Redesigning a minibinder against a Leptospira ribonuclease

The binder covered a largely hydrophobic patch on a Leptospira ribonuclease, formed by the edge of a β-sheet and the side chains beside it. The first strand of this 64-residue minibinder paired with that edge, while its first helix lay against a cluster of phenylalanines. All structures here, and all verdicts on whether binding rose, fell or held steady, were computed rather than measured.

Target sequence: MPEFVCFSFDEAGRGTLAGPVAIGCVSFSRKTLERIKAGEILKGLRDSKKIPEPKRLPLRQEILELATYWHVSFVSAKFIDKFNINQAIFYGINRALPKHLTKFRPSGLQYFLGTNTSKHPIGKKTKSKETSNGEDWQKPITHQGERKPFLFLDGNYKLKIQTPIGGYLSIPKGDDLVPSISAASILAKTYRDEYMERMDGKYPGYGFAKHKGYGTEEHREALRKLGISPIHRLSFCDFLRREGSEPSLFSN

Starting binder, the initial lead: MRRRRSVTIVAAVDADSASAARLARELVRLIRRAVGTARIRLVGWTPEALRSSPGPVRLRFRVV

Computed backbone of the complex, before any changes:
């Protein structure tokens, strides 16, 4: 019976006028997944948008302790402008995968247990000795006998990934249907929200701490007064061009 | 009578058509592990022609 090494993904901030898109990645062992489904751990796990804000951070902490692997990738507004939002998400997924899986050996397991392999500093690192629920993915399970990751994706993506993978599932409403995707959504949402709160301090007056970069009327009014910031997605701010404003007003 | 929820899950695998057929049974197990108790049916795949070498194959599953 083949066993897949499974990694679940969701994004946050796809439609925002400012800030990065965040890609959450989570892997749980089979035993951990069984306990989640039995209601023993990670109670209340669902789509991050449907979880009351005070309950998200306790769930995040529990996810970080229980996951065999987790990662959060940020992809910048400049990348999104240069390419597009879909390419940014695919890039973030590719970067979130453990880079050594196609050459995996049993001794490499601890590289992937809760490690932060992202360039983003807000990811969490774990010690190599921390408990592993990831023994299920130590064995080769690929078409060619090599161990390759298998991806669980929220929505209807038609994925192009440069990293060798065994395959993927595109699961509509997966962030509420699949517990591991729900966990990825919480990581993506909560770490991105923290980033936008820091950006409120760095670029005051836009309201980033409140609206997290989404195109609320408050945010649009701030753009008319202050112009764009360095973290705004110029390609998403077309309304300024129609109103006679140029997105390049913010300089310095 | 309660309205049932139905979704179509698409699996994409790097396999030939014969390997994809064998993997369909494993994919049902994987979907059930991820989604929980549900009725899962393979409703089609592409490409349907036989190939001798690995390549992308897409399988569609209806999950109720």
């Amino acid at each position: 019976m083949p066993e897949f090494v499974c990694f679940s993904f969701d994004e946050a901030g796809r439609g925002t006028l400012a800030g990065p898109v965040a890609i959450g990645c989570v892997s749980f062992s089979r035993k951990t997944l069984e306990r989640i489904k039995a209601g023993e751990i990670l109670k209340g796990l669902r789509d991050s948008k449907k979880i009351p804000e005070p309950k998200r951070l306790p769930l995040r902490q529990e996810i970080l302790e229980l996951a065999t692997y987790w990662h959060v990738s940020f992809v910048s507004a400049k990348f999104i402008d240069k390419f597009n939002i879909n390419q940014a998400i695919f890039y973030g997924i590719n970067r979130a995968l453990p880079k050594h899986l196609t050459k995996f050996r049993p001794s490499g397991l601890q590289y992937f247990l809760g490690t932060n392999t992202s360039k983003h500093p807000i990811g969490k690192k774990t010690k190599s000795k921390e408990t592993s629920n990831g023994e299920d993915w130590q064995k080769p399970i690929t078409h060619q006998g090599e161990r390759k990751p298998f991806l669980f994706l929220d929505g209807n993506y038609k994925l192009k990934i440069q990293t060798p993978i065994g395959g993927y599932l595109s699961i509509p409403k997966g962030d509420d249907l699949v517990p591991s995707i729900s966990a990825a959504s919480i990581l993506a949402k909560t770490y991105r929200d923290e980033y936008m709160e820091r950006m409120d301090g760095k670029y005051p007056g836009y309201g980033f701490a409140k609206h997290k970069g989404y195109g609320t009327e408050e945010h649009r009014e701030a753009l008319r007064k202050l112009g764009i910031s360095p973290i705004h997605r110029l390609s998403f701010c077309d309304f300024l061009r129609r109103e006679g404003s140029e997105p390049s007003l913010f300089s310095n | 009578m309660r309205r049932r929820r139905s979704v179509t899950i698409v699996a994409a695998v790097d396999a030939d058509s014969a390997s994809a057929a064998r993997l369909a049974r494993e994919l049902v197990r994987l979907i059930r592990r991820a989604v929980g108790t549900a009725r899962i049916r393979l409703v089609g795949w592409t490409p349907e022609a036989l190939r001798s070498s690995p390549g992308p194959v897409r399988l569609r599953f209806r999950v109720v």

Round 1 combined Ala11→Trp and Ala34→Asn. On the binder's strand, Ala11 grazed target Tyr168 and Leu169; on its helix, Ala34 nestled against target Phe152 and Val178. The pair was expected to hurt binding. No reliable complex emerged, perhaps because polar asparagine suited that greasy spot poorly or tryptophan needed too much room.

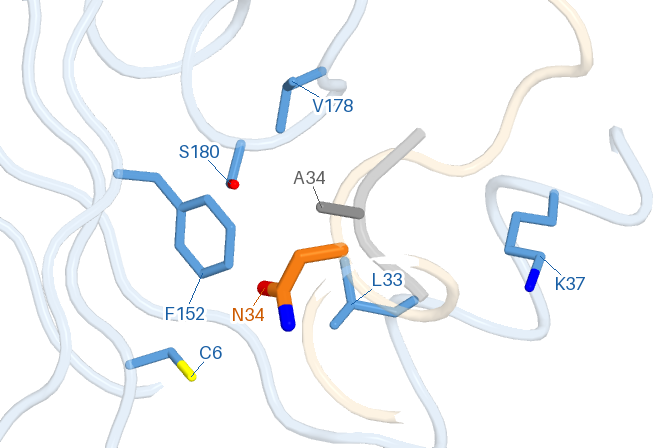
Ala34→Asn near target Phe152 and Val178, with the old side chain gray, the new one orange and target residues blue. Throughout, dashed lines are the polar contacts of just the one model drawn; the text follows the consensus of the predictions, so the two can differ.

Round 2 made two helix replacements, Leu27→Met and Ile31→Glu, whose original side chains rested on target Phe150 and Leu169, respectively. This variant was expected to be a far weaker binder than the start. Its placement was uncertain, but the cost of burying glutamate's charge against a leucine was a plausible cause.

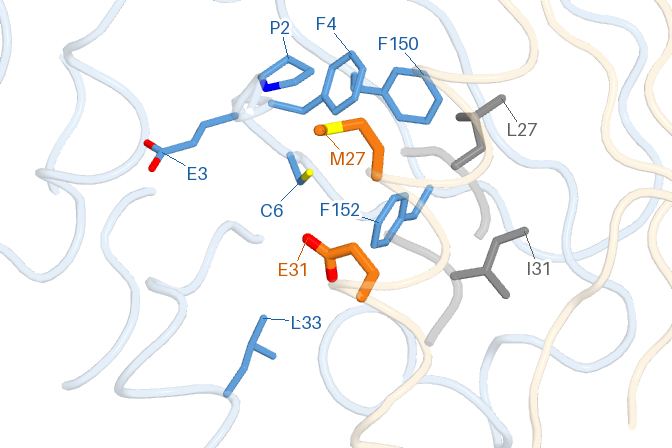
Leu27→Met and Ile31→Glu, with target Phe4, Phe150 and Phe152.

In round 3, Ala12→Val accompanied Arg33→Lys. Ala12 touched target Tyr168 and shared a backbone hydrogen bond with it. Binder Arg33 lay against target Arg30 and Leu33, its backbone hydrogen-bonded to target Lys37. Weaker binding was expected, and the variant could not be placed dependably. Lysine preserved a positive charge beside target Arg30, though that did not explain a loss.

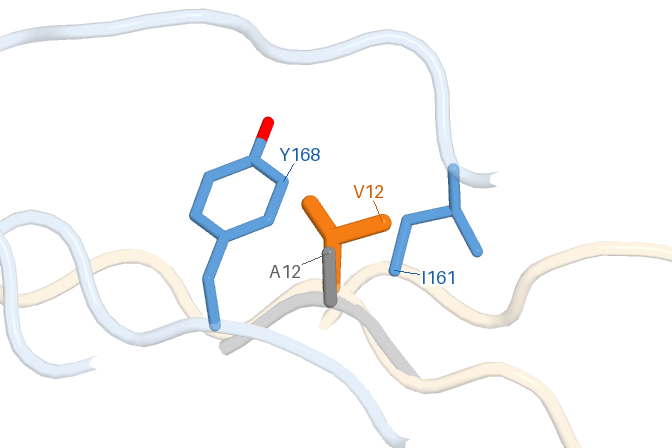
Ala12→Val beside target Ile161 and Tyr168.

Round 4 paired Arg33→Lys with Glu26→Ser, shortening a helix residue that touched target Pro2. These replacements were expected to hurt badly. No clear binding mode remained; serine may have been too short to reach the target, but lysine could also have contributed.

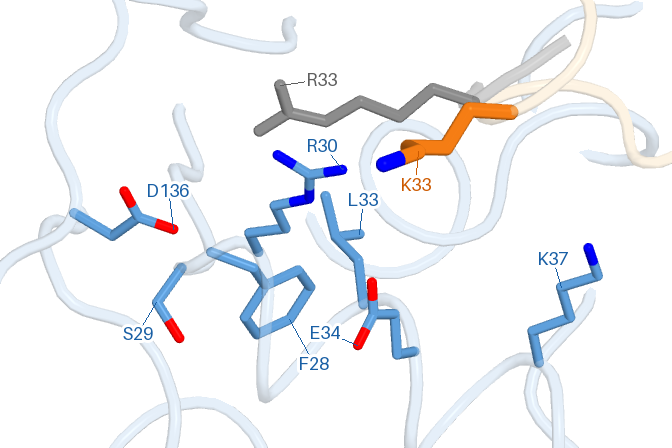
Arg33→Lys near target Arg30, Leu33 and Lys37.

Round 5 tried Arg5→Ile and Ile9→Val. Arg5, in the binder's N-terminal loop, had no lasting partner, whereas Ile9 leaned from the strand onto target Leu169 and Ile171. The result was expected to be a weaker binder, and its position was unresolved. Valine, one carbon smaller, may have filled that space less well.

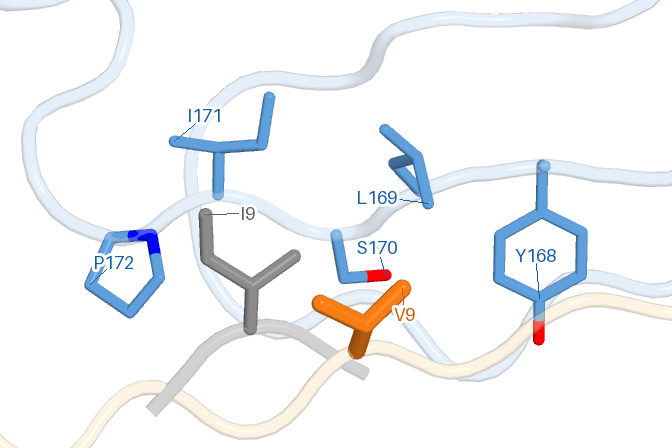
Ile9→Val beside target Leu169 and Ile171.

Round 6 altered the helix with Ser19→Gly, away from the contact surface, and Leu27→Phe, opposite target Phe150. Together they were expected to hurt. Phenylalanine still met Phe150 and glycine touched nothing steadily, so the contacts offered no explanation, although glycine can destabilize a helix.

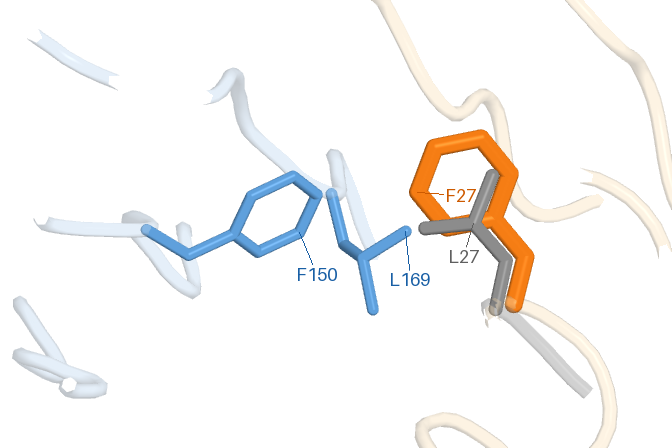
Leu27→Phe with target Phe150 and Leu169.

Round 7 introduced Asp14→Glu, at a strand position that brushed target Gly166, and Arg33→Gln, at the arginine facing target Arg30. This design was expected to be a far stronger binder and became the current lead. Gln33 stayed against target Leu33, Glu14 skimmed target Ile161 and Gly166, and binder Arg22 gained a salt bridge to target Glu3. Relief of repulsion between the two arginines was a likely reason, and one that lysine could not have offered, but neither replacement was tested alone.

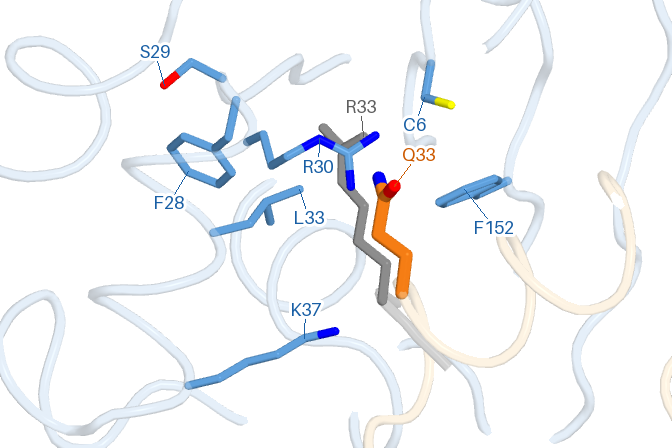
Arg33→Gln among target Arg30, Leu33 and Lys37.

Round 8 added Val13→Asn and Ala34→Thr to that lead. Val13 lightly touched target Phe150, Ile161, Gly166 and Gly167, while Ala34 still sat against target Phe152 and Val178. The combination was expected to hurt severely and gave no trustworthy complex. Both replacements brought polar groups into mostly nonpolar surroundings, probably a poor match.

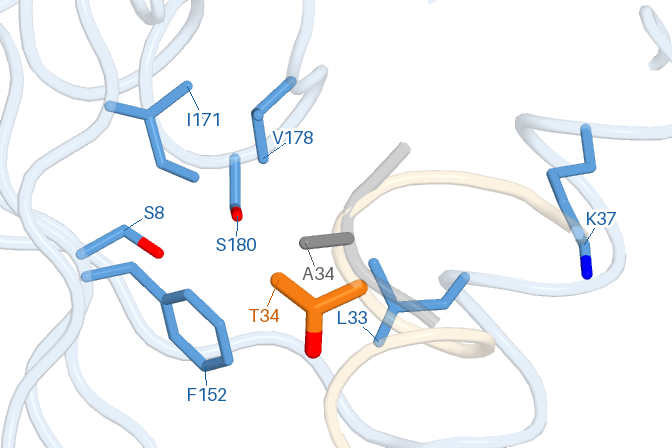
Ala34→Thr near target Phe152, Ile171 and Val178.

Round 9 changed neighboring strand residues with Ala11→Asn and Ala12→Leu. Ala11 made only glancing contact, but Ala12 now rested on target Ile161 as well as Tyr168. A much weaker binder than the current lead was expected. With no settled placement to inspect, disturbed strand pairing was only a guess, suggested by asparagine's low preference for β-strands.

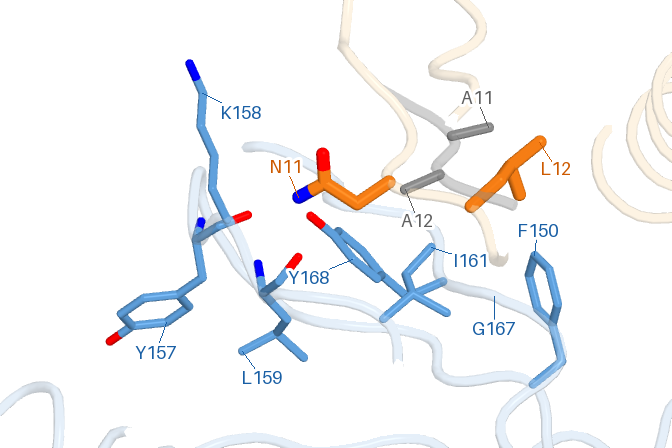
Ala11→Asn and Ala12→Leu, with target Ile161, Gly167 and Tyr168.

Round 10 tested Ala12→Tyr at the same site, plus Arg32→Trp at a helix position that grazed target Lys37. Binding was expected to stay about the same, and neither replacement was kept. Tyr12 retained the backbone bond and packing with Tyr168 but lost Ile161, and Trp32 found no steady partner. Along the helix, binder Leu30 traded target Phe150 for Cys6, while Gln33 and Ala34 lost some packing. Position 12 could evidently accommodate a large side chain.

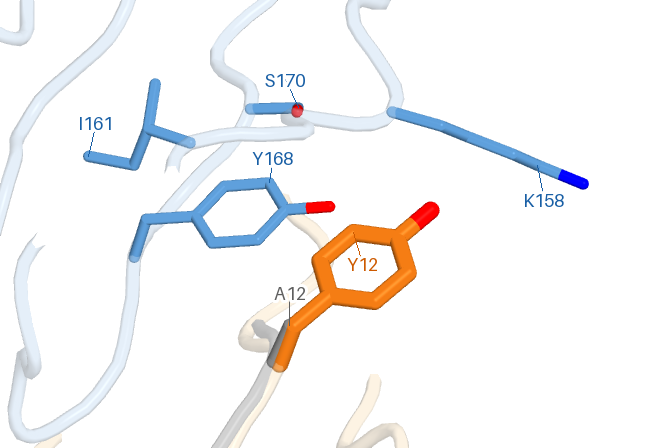
Ala12→Tyr near target Lys158, Ile161 and Tyr168.

Round 11 brought Ala11→Phe, at the lightly engaged strand position, and Glu26→Tyr. In the current lead, Glu26 lay on target Phe4 and hydrogen-bonded to the backbone of target Glu3. The two aromatics were expected to hurt greatly. The binding geometry became uncertain, possibly through loss of that hydrogen bond or crowding at position 11.

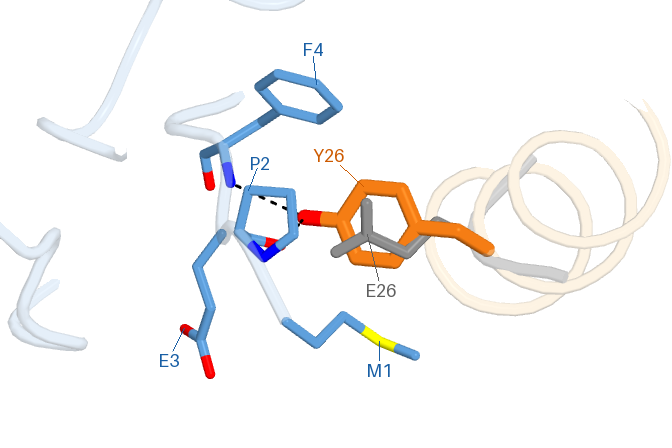
Glu26→Tyr beside target Met1, Pro2, Glu3 and Phe4.

Round 12 made Met1→Leu and Arg4→Tyr in the N-terminal loop, where neither original residue touched the target consistently. The pair was expected to help, and this variant became the current lead. Leu1, Tyr4 and binder Val7 all settled against target Leu177. Tyr4 also lay along target Lys173 and hydrogen-bonded to target Asp176. Binder Arg3 formed a salt bridge with that aspartate, though it approached the like-charged target Arg46. Anchoring the loop apparently outweighed a few lost contacts, including the salt bridge from binder Arg22.

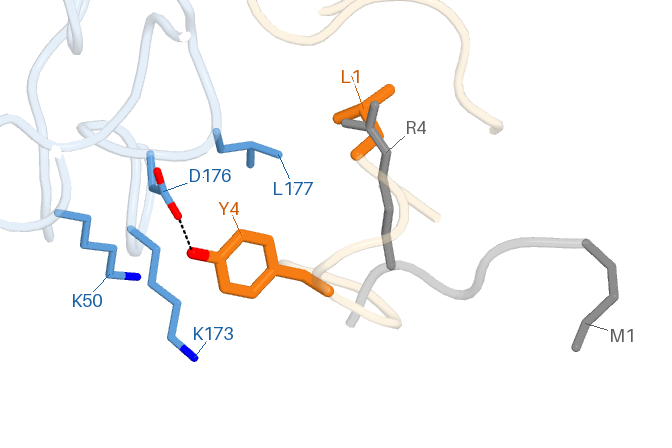
Met1→Leu and Arg4→Tyr, with target Lys173, Asp176 and Leu177.

Round 13 combined Ile9→Val, over target Leu169 and Ile171, with Ala21→Glu, at a helix position lacking stable contact. The variant was expected to bind far more weakly than the new lead. It had no convincing placement; thinner packing at position 9 was again a suspect, though an indirect effect of glutamate remained possible.

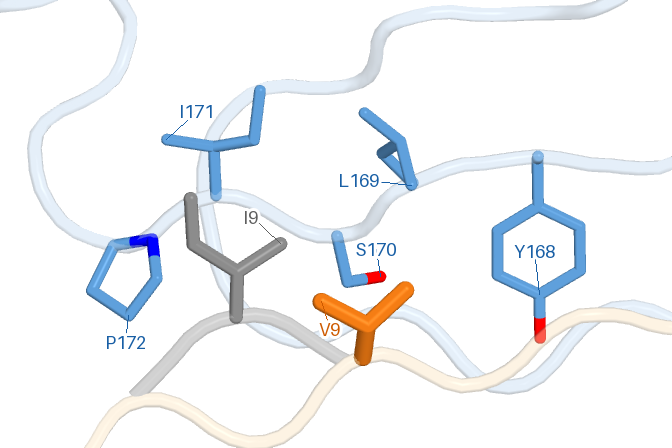
Ile9→Val near target Leu169, Ser170 and Ile171.

Round 14 tried Val35→Gly and Arg58→Lys. Val35 brushed target Leu177 and Val178, while Arg58, on the binder's third strand, touched target Lys158 and hydrogen-bonded to target Tyr168. These changes were expected to hurt substantially, and the complex was poorly defined. Glycine may have loosened the helix, and lysine may have lacked arginine's hydrogen-bonding reach.

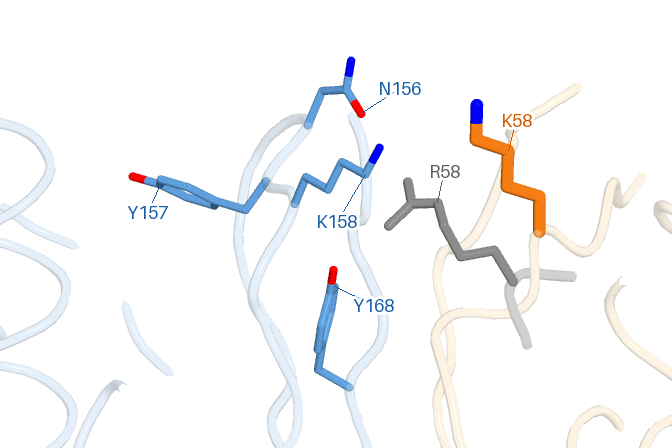
Arg58→Lys with target Lys158 and Tyr168.

In round 15, Ile31→Val trimmed the helix residue resting on target Leu169, and Val64→Arg changed the unengaged C-terminus. A far weaker binder was expected. Val31 still reached Leu169 and Arg64 remained free. Binder Val7 and Val13 gained packing, but the loop lost its salt bridge to target Asp176 and its contact with target Lys173, suggesting a shift that loosened this anchor.

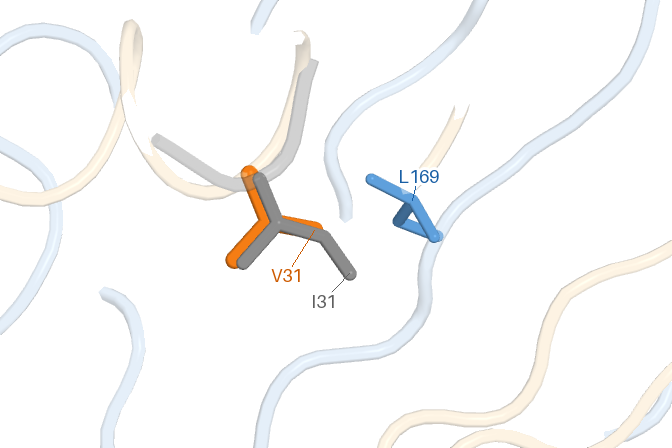
Ile31→Val beside target Leu169.

Round 16 joined Val64→Arg to Ala12→Leu, replacing the alanine against target Ile161 and Tyr168. This pairing was expected to hurt. Leu12 kept both interactions with Tyr168 but lost Ile161, and binder Tyr4 lost its hydrogen bond to target Asp176. Since the Tyr12 variant had given up Ile161 without a net penalty, the loop's loss perhaps mattered more.

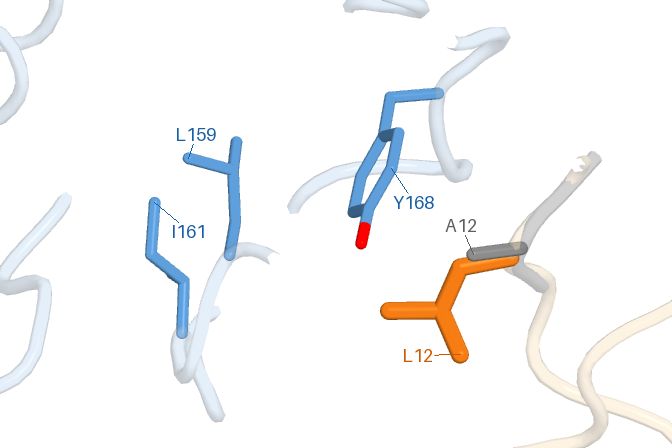
Ala12→Leu near target Leu159, Ile161 and Tyr168.

Round 17 put Ile9→Val and Ala12→Ile together on the strand, where Ile9 met target Leu169 and Ile171, and Ala12 met target Ile161 and Tyr168. The design was expected to be a much weaker binder. Those local contacts survived and some packing appeared elsewhere, but binder Arg3 and Tyr4 both lost their bonds to target Asp176, again pointing to a loosened loop.

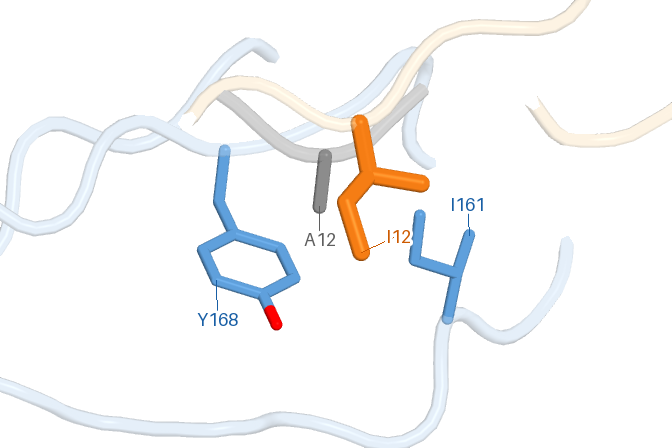
Ala12→Ile with target Ile161 and Tyr168.

The best design overall came from round 12 and carried Met1→Leu, Arg4→Tyr, Asp14→Glu and Arg33→Gln. It was expected to be a far stronger binder than the start, with a confidently predicted interface.

Final binder: LRRYRSVTIVAAVEADSASAARLARELVRLIRQAVGTARIRLVGWTPEALRSSPGPVRLRFRVV

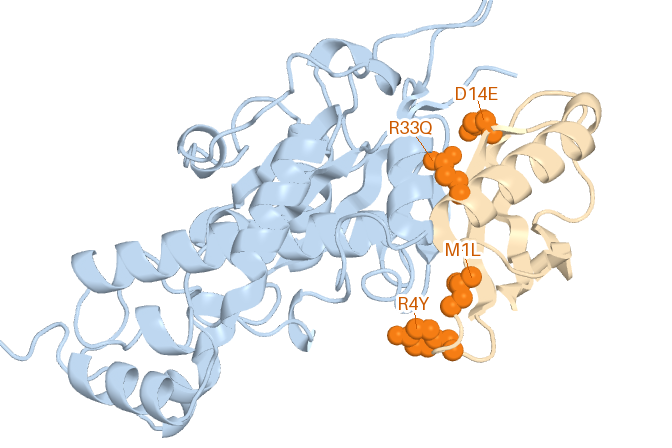
The whole final complex, with the target pale blue, the binder pale orange and side chains that differ from the start as orange spheres.

For this target, the predictions favored a binder strand whose Val10 and Ala12 backbones paired with target Ser170 and Tyr168, supported by binder Arg58. Beside it they favored hydrophobic packing: binder Ile9 and Ile31 on target Leu169, binder Leu27 and Leu30 on the phenylalanine cluster, and a small Ala34 against target Phe152 and Val178. At the edges, they favored binder Glu26 on target Phe4, neutral Gln33 near target Arg30, and a loop offering nonpolar side chains to target Leu177 and polar partners to target Asp176.

The predictions disfavored variants that put polar groups on the hydrophobic patch, shortened either interface isoleucine, introduced glycine into the helix, enlarged binder Ala11, or placed branched aliphatic side chains at binder position 12. Because every replacement came in a pair, each of these single-position preferences remained an inference.